A tryptophan ends the chain of our target, the bacterial UPF0102 protein H0V09_08110, and its broad ring offers a binder something to lean on. Our binder is a nanobody. Every structure and every verdict on binding here comes from computation, not experiment.

Target: MTPDGLCHGARELGNDGESAAALYLESRGFRIAARNLRIGRTEVDLVARKRGTLVFCEVKTRRSARLGLPELAVNARKQQRLLRAAAAYLARHPPAGEVRFDVISVVEDDRGHLRVRHIEGAFRPW

Starting nanobody: DVQLQASGGGSVQAGGSLRLSCVASQNIFGIYFAGWYRQVPGSQRERVALILGGYTFYAGSVEGRFTISRDNAKNSIYLQMNNLKPEDSAVYYCRANNGRDYWGQGTQVTVSS

Structure prediction before any mutation:
């Protein structure tokens, strides 16, 4: 359970979801290396580093009052786009260790508090 | 259709060396990653070495002993295996991925004590 450092309305949920994910990652010792990184036709929501681990994060947000929760799975087309983006990023930014793809689920409850769930290694194309 | 051809396996005494080669039948453009994998019968295939974005990554059990490299001019991927141990005995497979997955046939490596 992550402390809610953000207070927001429905129109700002997407931006607040990414900010909540970034704050969560920072609280876990990651440094945010990039946000909304565009490579070709693909955007990576967050790129983060911790002790040589380089993580490409997909952030999924949803209000809990809506039907359903954010899908945790990353479909095959998105996985390929993220893989291409990661390969291009790494050509210019050396990793010091592991390279990983994560999903961060952010769900806004009825009171506007954000709950964060971090799925480490959500998929591994290699 | 593109095929990967792996070769260079064989039998060697512990402490010895082998070099595996993997040649693509045609150029594979836009490779995101390439790697070497190994499998012992009855076990899951494990990744041994990976080239991603120009950088190399290794399983902990082989780090410092194995070296993956790529020669784009020869459309080839290599695995230099030094200080081989009996537990390195396996069928080794090469892989390349550009959005499509290409796997080579296996080449057997047998290390005797």
């Amino acid at each position: 359970m992550t402390p809610d450092g953000l207070c927001h309305g429905a129109r700002e949920l997407g931006n607040d979801g990414e900010s909540a994910a970034a704050l969560y990652l920072e609280s876990r010792g990651f440094r945010i290396a990039a946000r909304n990184l565009r490579i070709g036709r693909t955007e990576v929501d967050l790129v983060a580093r911790k002790r040589g681990t380089l993580v490409f994060c997909e952030v999924k947000t949803r209000r809990s009052a809506r039907l359903g929760l954010p899908e945790l799975a990353v479909n095959a087309r998105k996985q390929q786009r993220l893989l291409r983006a990661a390969a291009a990023y790494l050509a210019r930014h050396p990793p010091a260790g592991e390279v990983r793809f994560d999903v961060i689920s952010v769900v806004e409850d009825d009171r506007g508090h954000l709950r964060v769930r971090h799925i480490e290694g959500a998929f591994r194309p290699w | 259709d593109v095929q990967l051809q792996a070769s260079g396996g064989g039998s060697v005494q512990a402490g010895g060396s082998l070099r595996l080669s993997c040649v693509a039948s045609q150029n594979i453009f836009g490779i995101y990653f390439a790697g070497w994998y190994r499998q012992v019968p009855g076990s899951q295939r494990e990744r041994v070495a990976l080239i991603l974005g120009g950088y190399t990554f290794y399983a902990g059990s082989v780090e410092g002993r194995f070296t993956i490299s790529r020669d784009n001019a020869k459309n080839s991927i290599y695995l230099q295996m030094n200080n081989l141990k009996p537990e390195d005995s396996a069928v080794y497979y090469c892989r390349a991925n550009n959005g499509r997955d290409y796997w080579g046939q296996g080449t057997q490596v047998t290390v005797s004590s």

Numbering runs sequentially along each chain, without an antibody scheme. The site comprises that tryptophan, Trp126, its neighbor Pro125, a helix bearing Leu83, Ala87 and Leu90, and a loop leading into the strand at Val99. Each mutant is built on the baseline, our best design so far.

## Mutant 1: G53Y and Y55I

We begin in the binder's CDR2, where Gly53 grazes the target's helix and Tyr55 rests on target Leu90 and Pro95. This variant is predicted to bind far worse, with no reliable pose. Bulk beside the helix could be responsible, as could the missing ring.

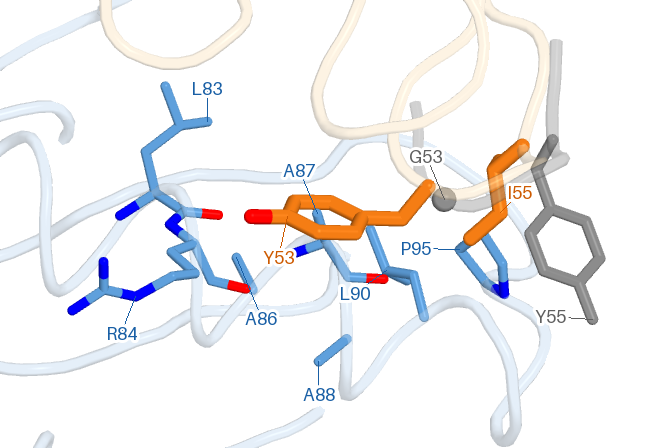
G53Y and Y55I on the baseline's pose near target Ala87, Leu90 and Pro95, with old side chains gray, new ones orange and target residues blue. Only one of the repeated predictions is pictured each time, with dashes for its possible hydrogen bonds; the text goes by what most predictions agree on, which may be fewer bonds.

## Mutant 2: Y55W and F57T

Binder Tyr55 changes again, along with Phe57, which lies against target Gly97 and Val99. Benchmarked against the baseline, this variant ranks far higher for predicted binding, so we carry both substitutions forward.

Trp55 spans target Leu90, Glu98, Val99 and Trp126, while Thr57 makes no lasting contact. Binder Gly54 also gains a backbone-to-backbone hydrogen bond with target Leu90. The larger ring plausibly fills this greasy patch better, though we cannot separate the two substitutions.

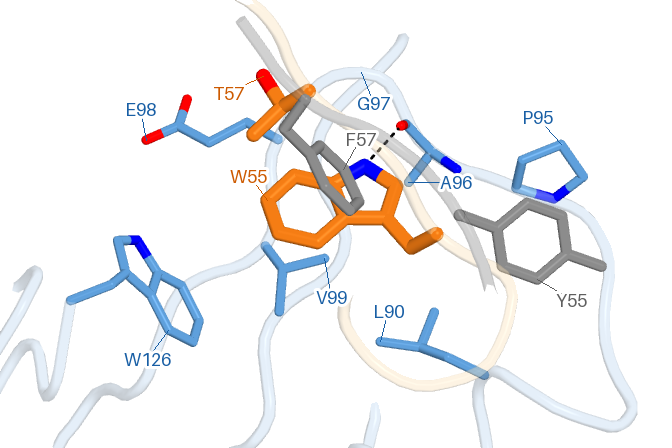
Y55W and F57T with target Leu90, Glu98, Val99 and Trp126.

## Mutant 3: F33Y and W55Y

Phe33, in the binder's CDR1, touches target Leu83, Pro125 and Trp126, and Trp55 covers the patch we just met. After these substitutions, the modelled hold is far looser than the baseline's.

The pose shifts. Tyr33 now hydrogen-bonds to the target's Gly97 backbone and Tyr55 to its Arg84, while binder Arg95 loses its bond to target Pro125. The new bonds apparently cannot repay the lost fit.

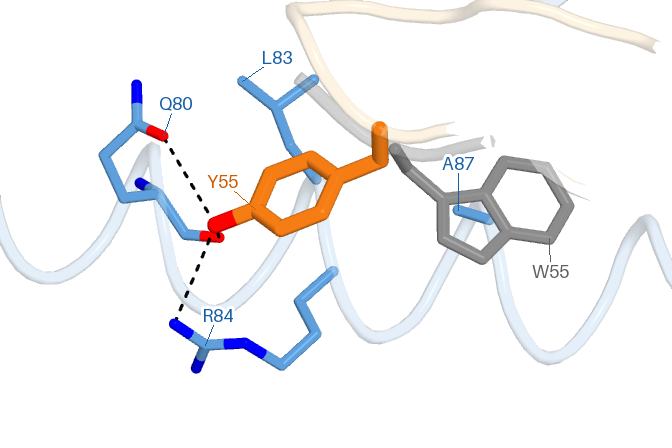
W55Y near target Leu83 and Arg84, with the old binder laid onto the new pose.

## Mutant 4: L52F and W55Y

Binder Leu52, in CDR2, sits against target Ala87, Leu90 and Trp126, and changes together with Trp55. The pair leaves the predicted hold far looser.

Yet Phe52 reaches further, to target Leu83, Ala86 and Phe101, and Tyr55 hydrogen-bonds to target Glu98 and the Val99 backbone. Position 55 loses target Trp126, however, and binder Gly54 loses its backbone bond. Those losses may outweigh the additions.

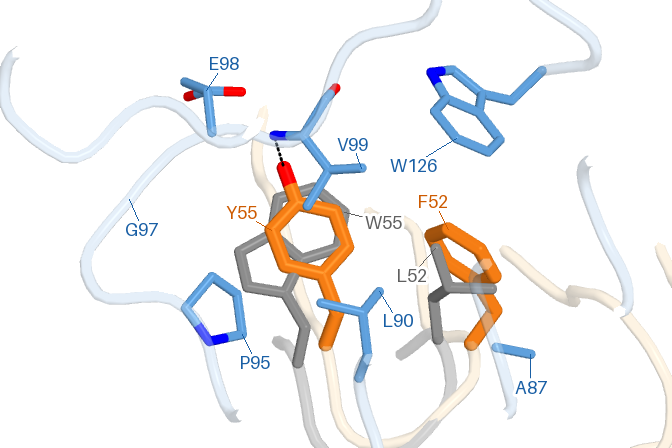
L52F and W55Y with target Ala87, Leu90, Glu98, Val99 and Trp126.

## Mutant 5: L50F and W55T

Leu50 and Trp55 of the binder's CDR2 both touch target Trp126. With these substitutions, the modelled binder appears to bind far less tightly and finds no convincing pose. Threonine is probably too small to replace the ring, and phenylalanine may crowd the target's tryptophan.

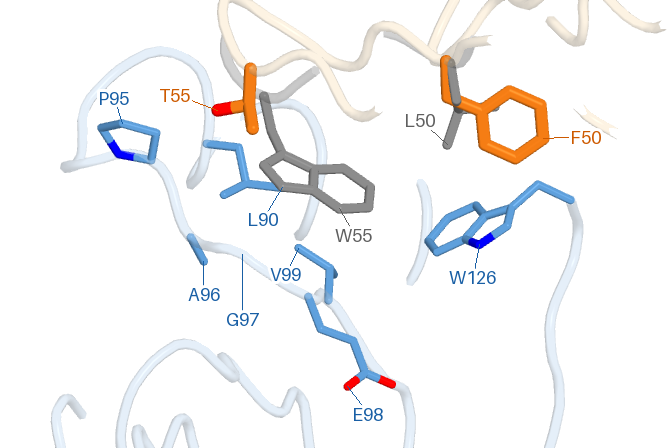
L50F and W55T on the baseline's pose, near target Leu90, Val99 and Trp126.

## Mutant 6: W55V and G99L

Now binder Trp55 is paired with Gly99, a CDR3 residue that brushes target Gln80. The interface is predicted to be far weaker, and no dependable pose emerges. Valine is hydrophobic, but likely too short to span target Leu90 and Trp126; the leucine's share is unknown.

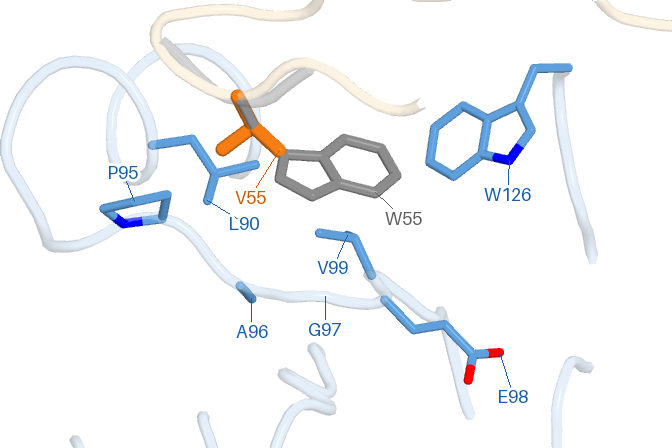
W55V on the baseline's pose, with target Leu90, Val99 and Trp126.

## Mutant 7: L52M and G53K

Binder Leu52 meets target Ala87, Leu90 and Trp126, while Gly53 skims target Ala87 and Ala91. Against the baseline, this mutant ranks lower for predicted binding.

Met52 keeps leucine's partners, and Lys53 leans on target Ala91. But the binder's Gly54 bond disappears, and its Trp55 leaves target Glu98. Perhaps a side chain at 53 props the loop away from the helix.

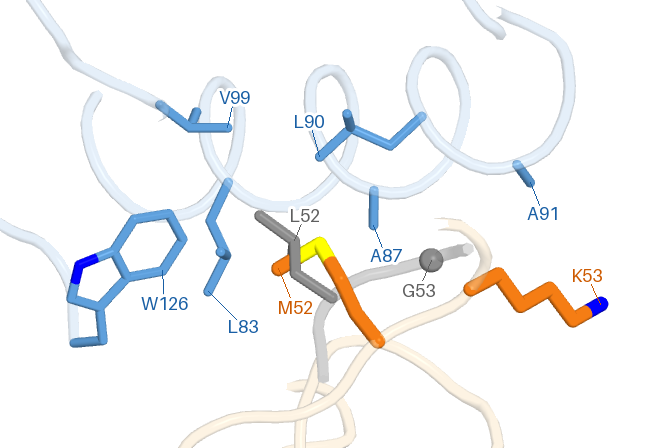
L52M and G53K with target Ala87, Leu90, Ala91 and Trp126.

## Mutant 8: Y32F and L52H

Tyr32, in the binder's CDR1, lies along target Gln80, Leu83 and Arg84, and Leu52 faces the nonpolar surface around target Leu90. After these substitutions, the predicted grip is far looser, without a trustworthy pose. A polar histidine may be costly to bury there, although the tyrosine's hydroxyl is gone too.

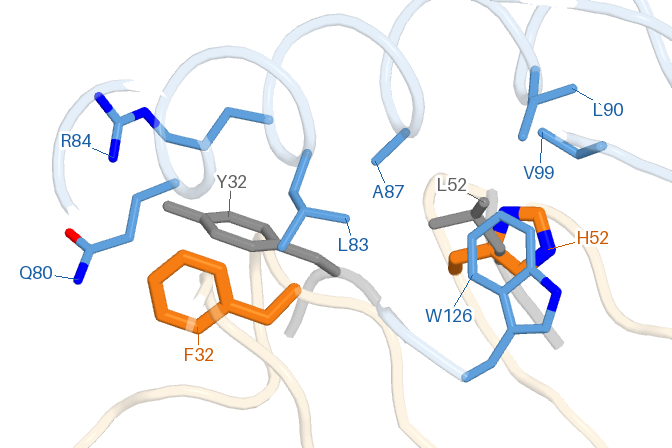
Y32F and L52H with target Leu83, Arg84, Leu90 and Trp126.

## Mutant 9: L50R and R95V

Binder Leu50 touches target Trp126, and Arg95, in CDR3, hydrogen-bonds to the target's Pro125 backbone. These substitutions leave the computed hold far looser and the pose unresolved. Valine's side chain cannot donate that bond, and Arg50 brings charge to a nonpolar contact, so either could be at fault.

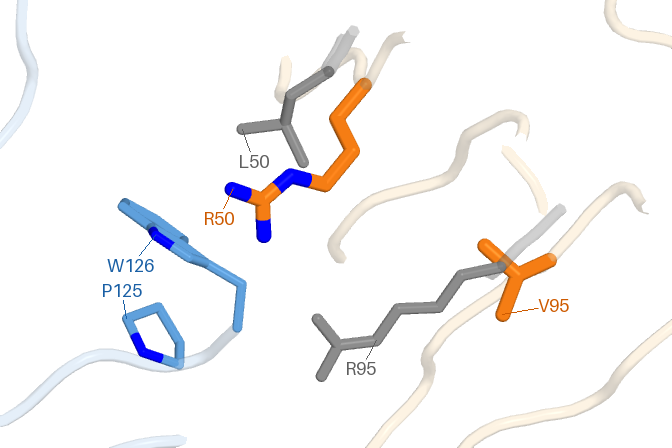
L50R and R95V with target Pro125 and Trp126.

## Mutant 10: Y32F and N97R

Binder Tyr32, on the target's helix, changes with Asn97, a CDR3 residue only just reaching target Leu83. With this pair, the binder is predicted to bind less tightly.

Phe32 has no stable contact. Arg97 packs against target Pro125 and bonds to its backbone, but binder Arg95 loses that same partner, and Leu52 leaves target Trp126. This looks like one arginine replacing another, with packing lost besides.

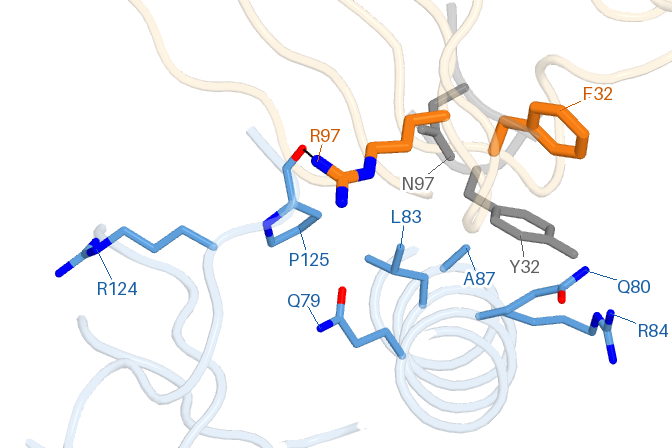
Y32F and N97R with target Leu83, Arg84 and Pro125.

## Mutant 11: L52F and R95D

Here we alter the binder's Leu52, against the target's helix, and Arg95, bonded to target Pro125. This variant is predicted to bind far worse and has no credible pose. Phe52 allowed a pose in mutant 4, so suspicion falls on aspartate, which cannot donate a hydrogen bond to a backbone carbonyl.

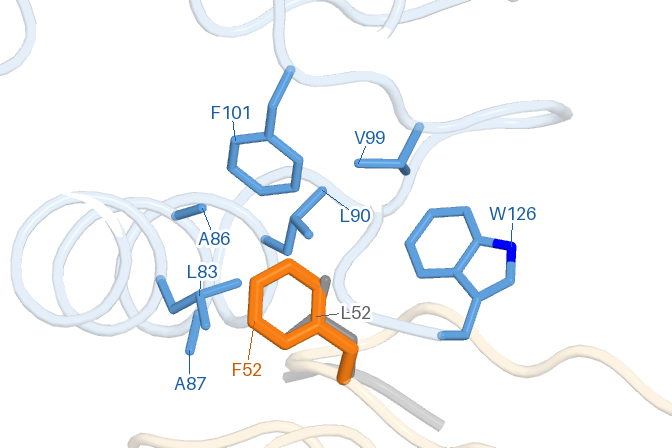
L52F with target Leu83, Ala87, Leu90, Phe101 and Trp126.

## Mutant 12: G54S and W55Y

Binder Gly54 bonds through its backbone to target Leu90, which neighboring Trp55 also touches. Compared with the baseline, the variant ranks far lower for predicted binding, with no settled pose. Tyr55 permitted a pose in earlier designs, so serine may be disturbing a turn that suits glycine.

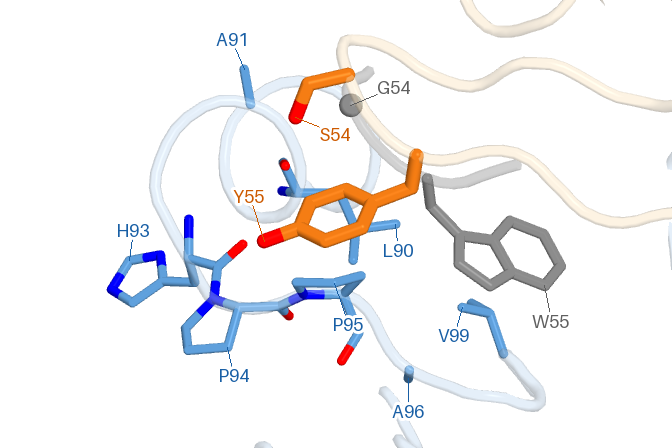
G54S and W55Y on the baseline's pose, near target Leu90, Ala91 and Pro95.

## Mutant 13: F33M and N97Q

Binder Phe33 bridges target Leu83 and the Pro125–Trp126 tail, and Asn97 grazes that same leucine. After both change, the modelled binder holds on more loosely.

Met33 keeps only the tail, and Gln97 packs and hydrogen-bonds at target Pro125. Binder Ile31 and Asn98 pick up contacts with the helix, but Tyr32 leaves target Leu83 and Arg84, and Leu52 leaves target Trp126. Thinner cover over Leu83 may be the cost.

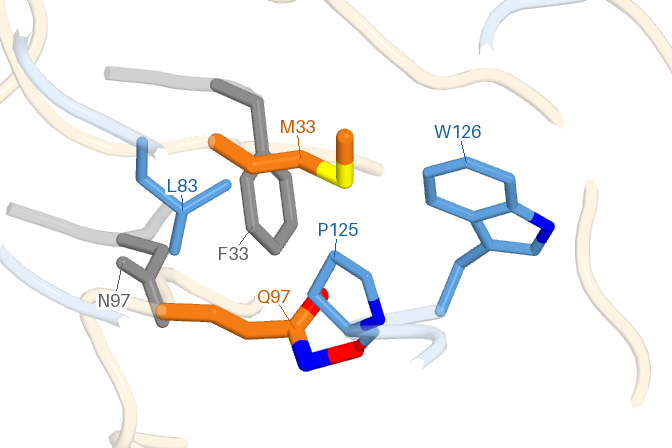
F33M and N97Q with target Leu83, Pro125 and Trp126.

## Mutant 14: I31V and N97F

Ile31, in the binder's CDR1, has no persistent contact, and Asn97 hardly reaches target Leu83. These substitutions leave the predicted hold tighter, and both join the baseline.

Val31 settles against target Arg84, and Phe97 bridges target Leu83 and Pro125. Binder Tyr32 gives up Leu83 and Arg84, and Phe33 gives up Leu83, so the newcomers seem to take over their work. A nonpolar ring suits a leucine and a proline, though valine may share the credit.

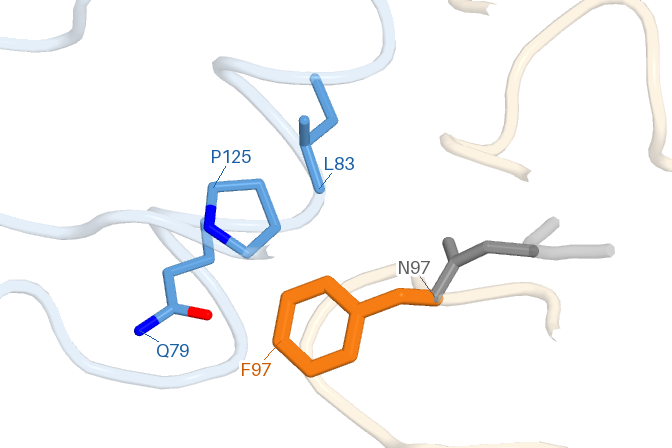
N97F with target Gln79, Leu83 and Pro125.

## Mutant 15: G53Y and G99I

Both binder glycines skim the target's helix, Gly53 from Ala87 to Ala91 and Gly99 from Ala76 to Leu83. With these replacements, the modelled binder appears to bind far less tightly.

Tyr53 lies on target Leu90 and Ala91, and Ile99 packs against target Arg84 with a backbone bond to Gln80. Binder Phe33 moves from target Pro125 onto the helix, and the Gly54 bond breaks. The added bulk seems to unseat the loops.

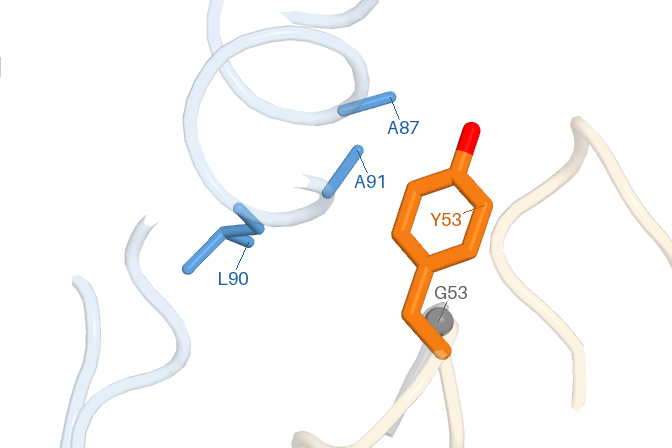
G53Y near target Ala87, Leu90 and Ala91, with the old binder laid onto the new pose.

## Mutant 16: R95N and G99P

In the binder's CDR3, Arg95 bonds to target Pro125 and Gly99 runs beside the helix. Predicted binding is far worse for this variant, and no pose is convincing. Asparagine may lack arginine's reach, while proline may distort the loop.

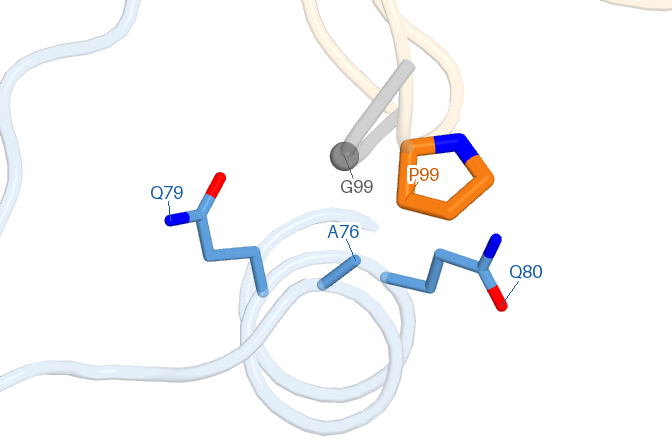
G99P on the baseline's pose, near target Ala76, Gln79 and Gln80.

## Mutant 17: G54E and F97Y

Binder Gly54 makes the backbone bond to target Leu90, and Phe97 lies across target Leu83 and Pro125. Set against the baseline, this mutant ranks lower for predicted binding.

Tyr97 preserves the packing and adds a hydrogen bond to target Gln79. Glu54 touches target Ala91 but lacks the backbone bond, making it the likelier liability.

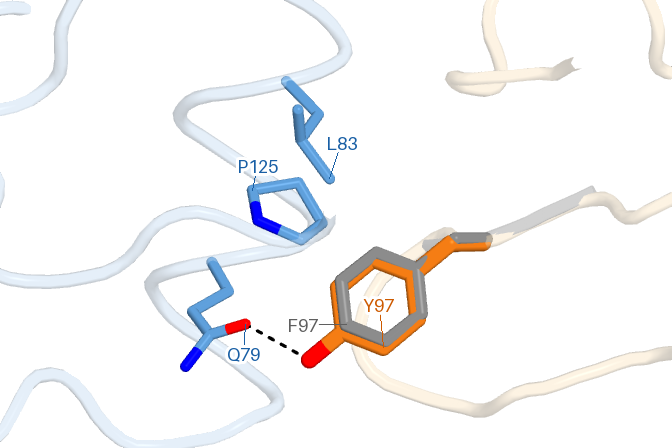
F97Y with target Gln79, Leu83 and Pro125.

## Mutant 18: G53V and W55I

Binder Gly53 skirts the helix, while Trp55 now covers target Leu90, Pro95, Glu98, Val99 and Trp126 and bonds to the target's Gly97 backbone. After these substitutions, the predicted hold is far looser, with no reliable pose. Valine may crowd the helix, and isoleucine offers neither the ring's breadth nor its hydrogen-bond donor.

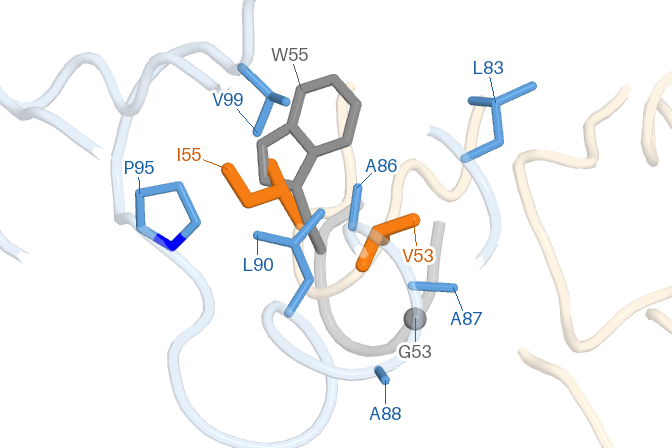
G53V and W55I on the baseline's pose, near target Ala87, Leu90, Pro95 and Val99.

## What this target wants

The best design is mutant 14, carrying I31V, Y55W, F57T and N97F. It ranks far above the start for predicted binding, with moderate confidence in its interface.

Final nanobody: DVQLQASGGGSVQAGGSLRLSCVASQNIFGVYFAGWYRQVPGSQRERVALILGGWTTYAGSVEGRFTISRDNAKNSIYLQMNNLKPEDSAVYYCRAFNGRDYWGQGTQVTVSS

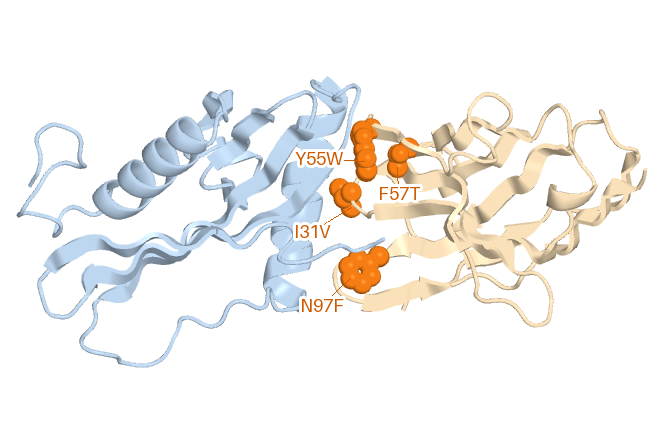
The final complex, with the target pale blue, the binder pale orange and side chains that differ from the start as orange spheres.

Because substitutions always came in pairs, our lessons about single positions are inferences. The predictions favor nonpolar cover from the target's Leu83 and Leu90 across to its Val99, Pro125 and Trp126. On the binder, that means tryptophan at 55, leucines at 50 and 52, and phenylalanines at 33 and 97, with Val31 against target Arg84. They also favor two anchors to the target's backbone, from binder Gly54 to Leu90 and from binder Arg95 to Pro125.

They disfavor shrinking Trp55, shortening Arg95, putting polar or charged groups at binder positions 50 and 52, and replacing the binder's glycines at 53, 54 and 99 beside the helix. Above all, they favor keeping the existing packing and anchors over trading them for new hydrogen bonds.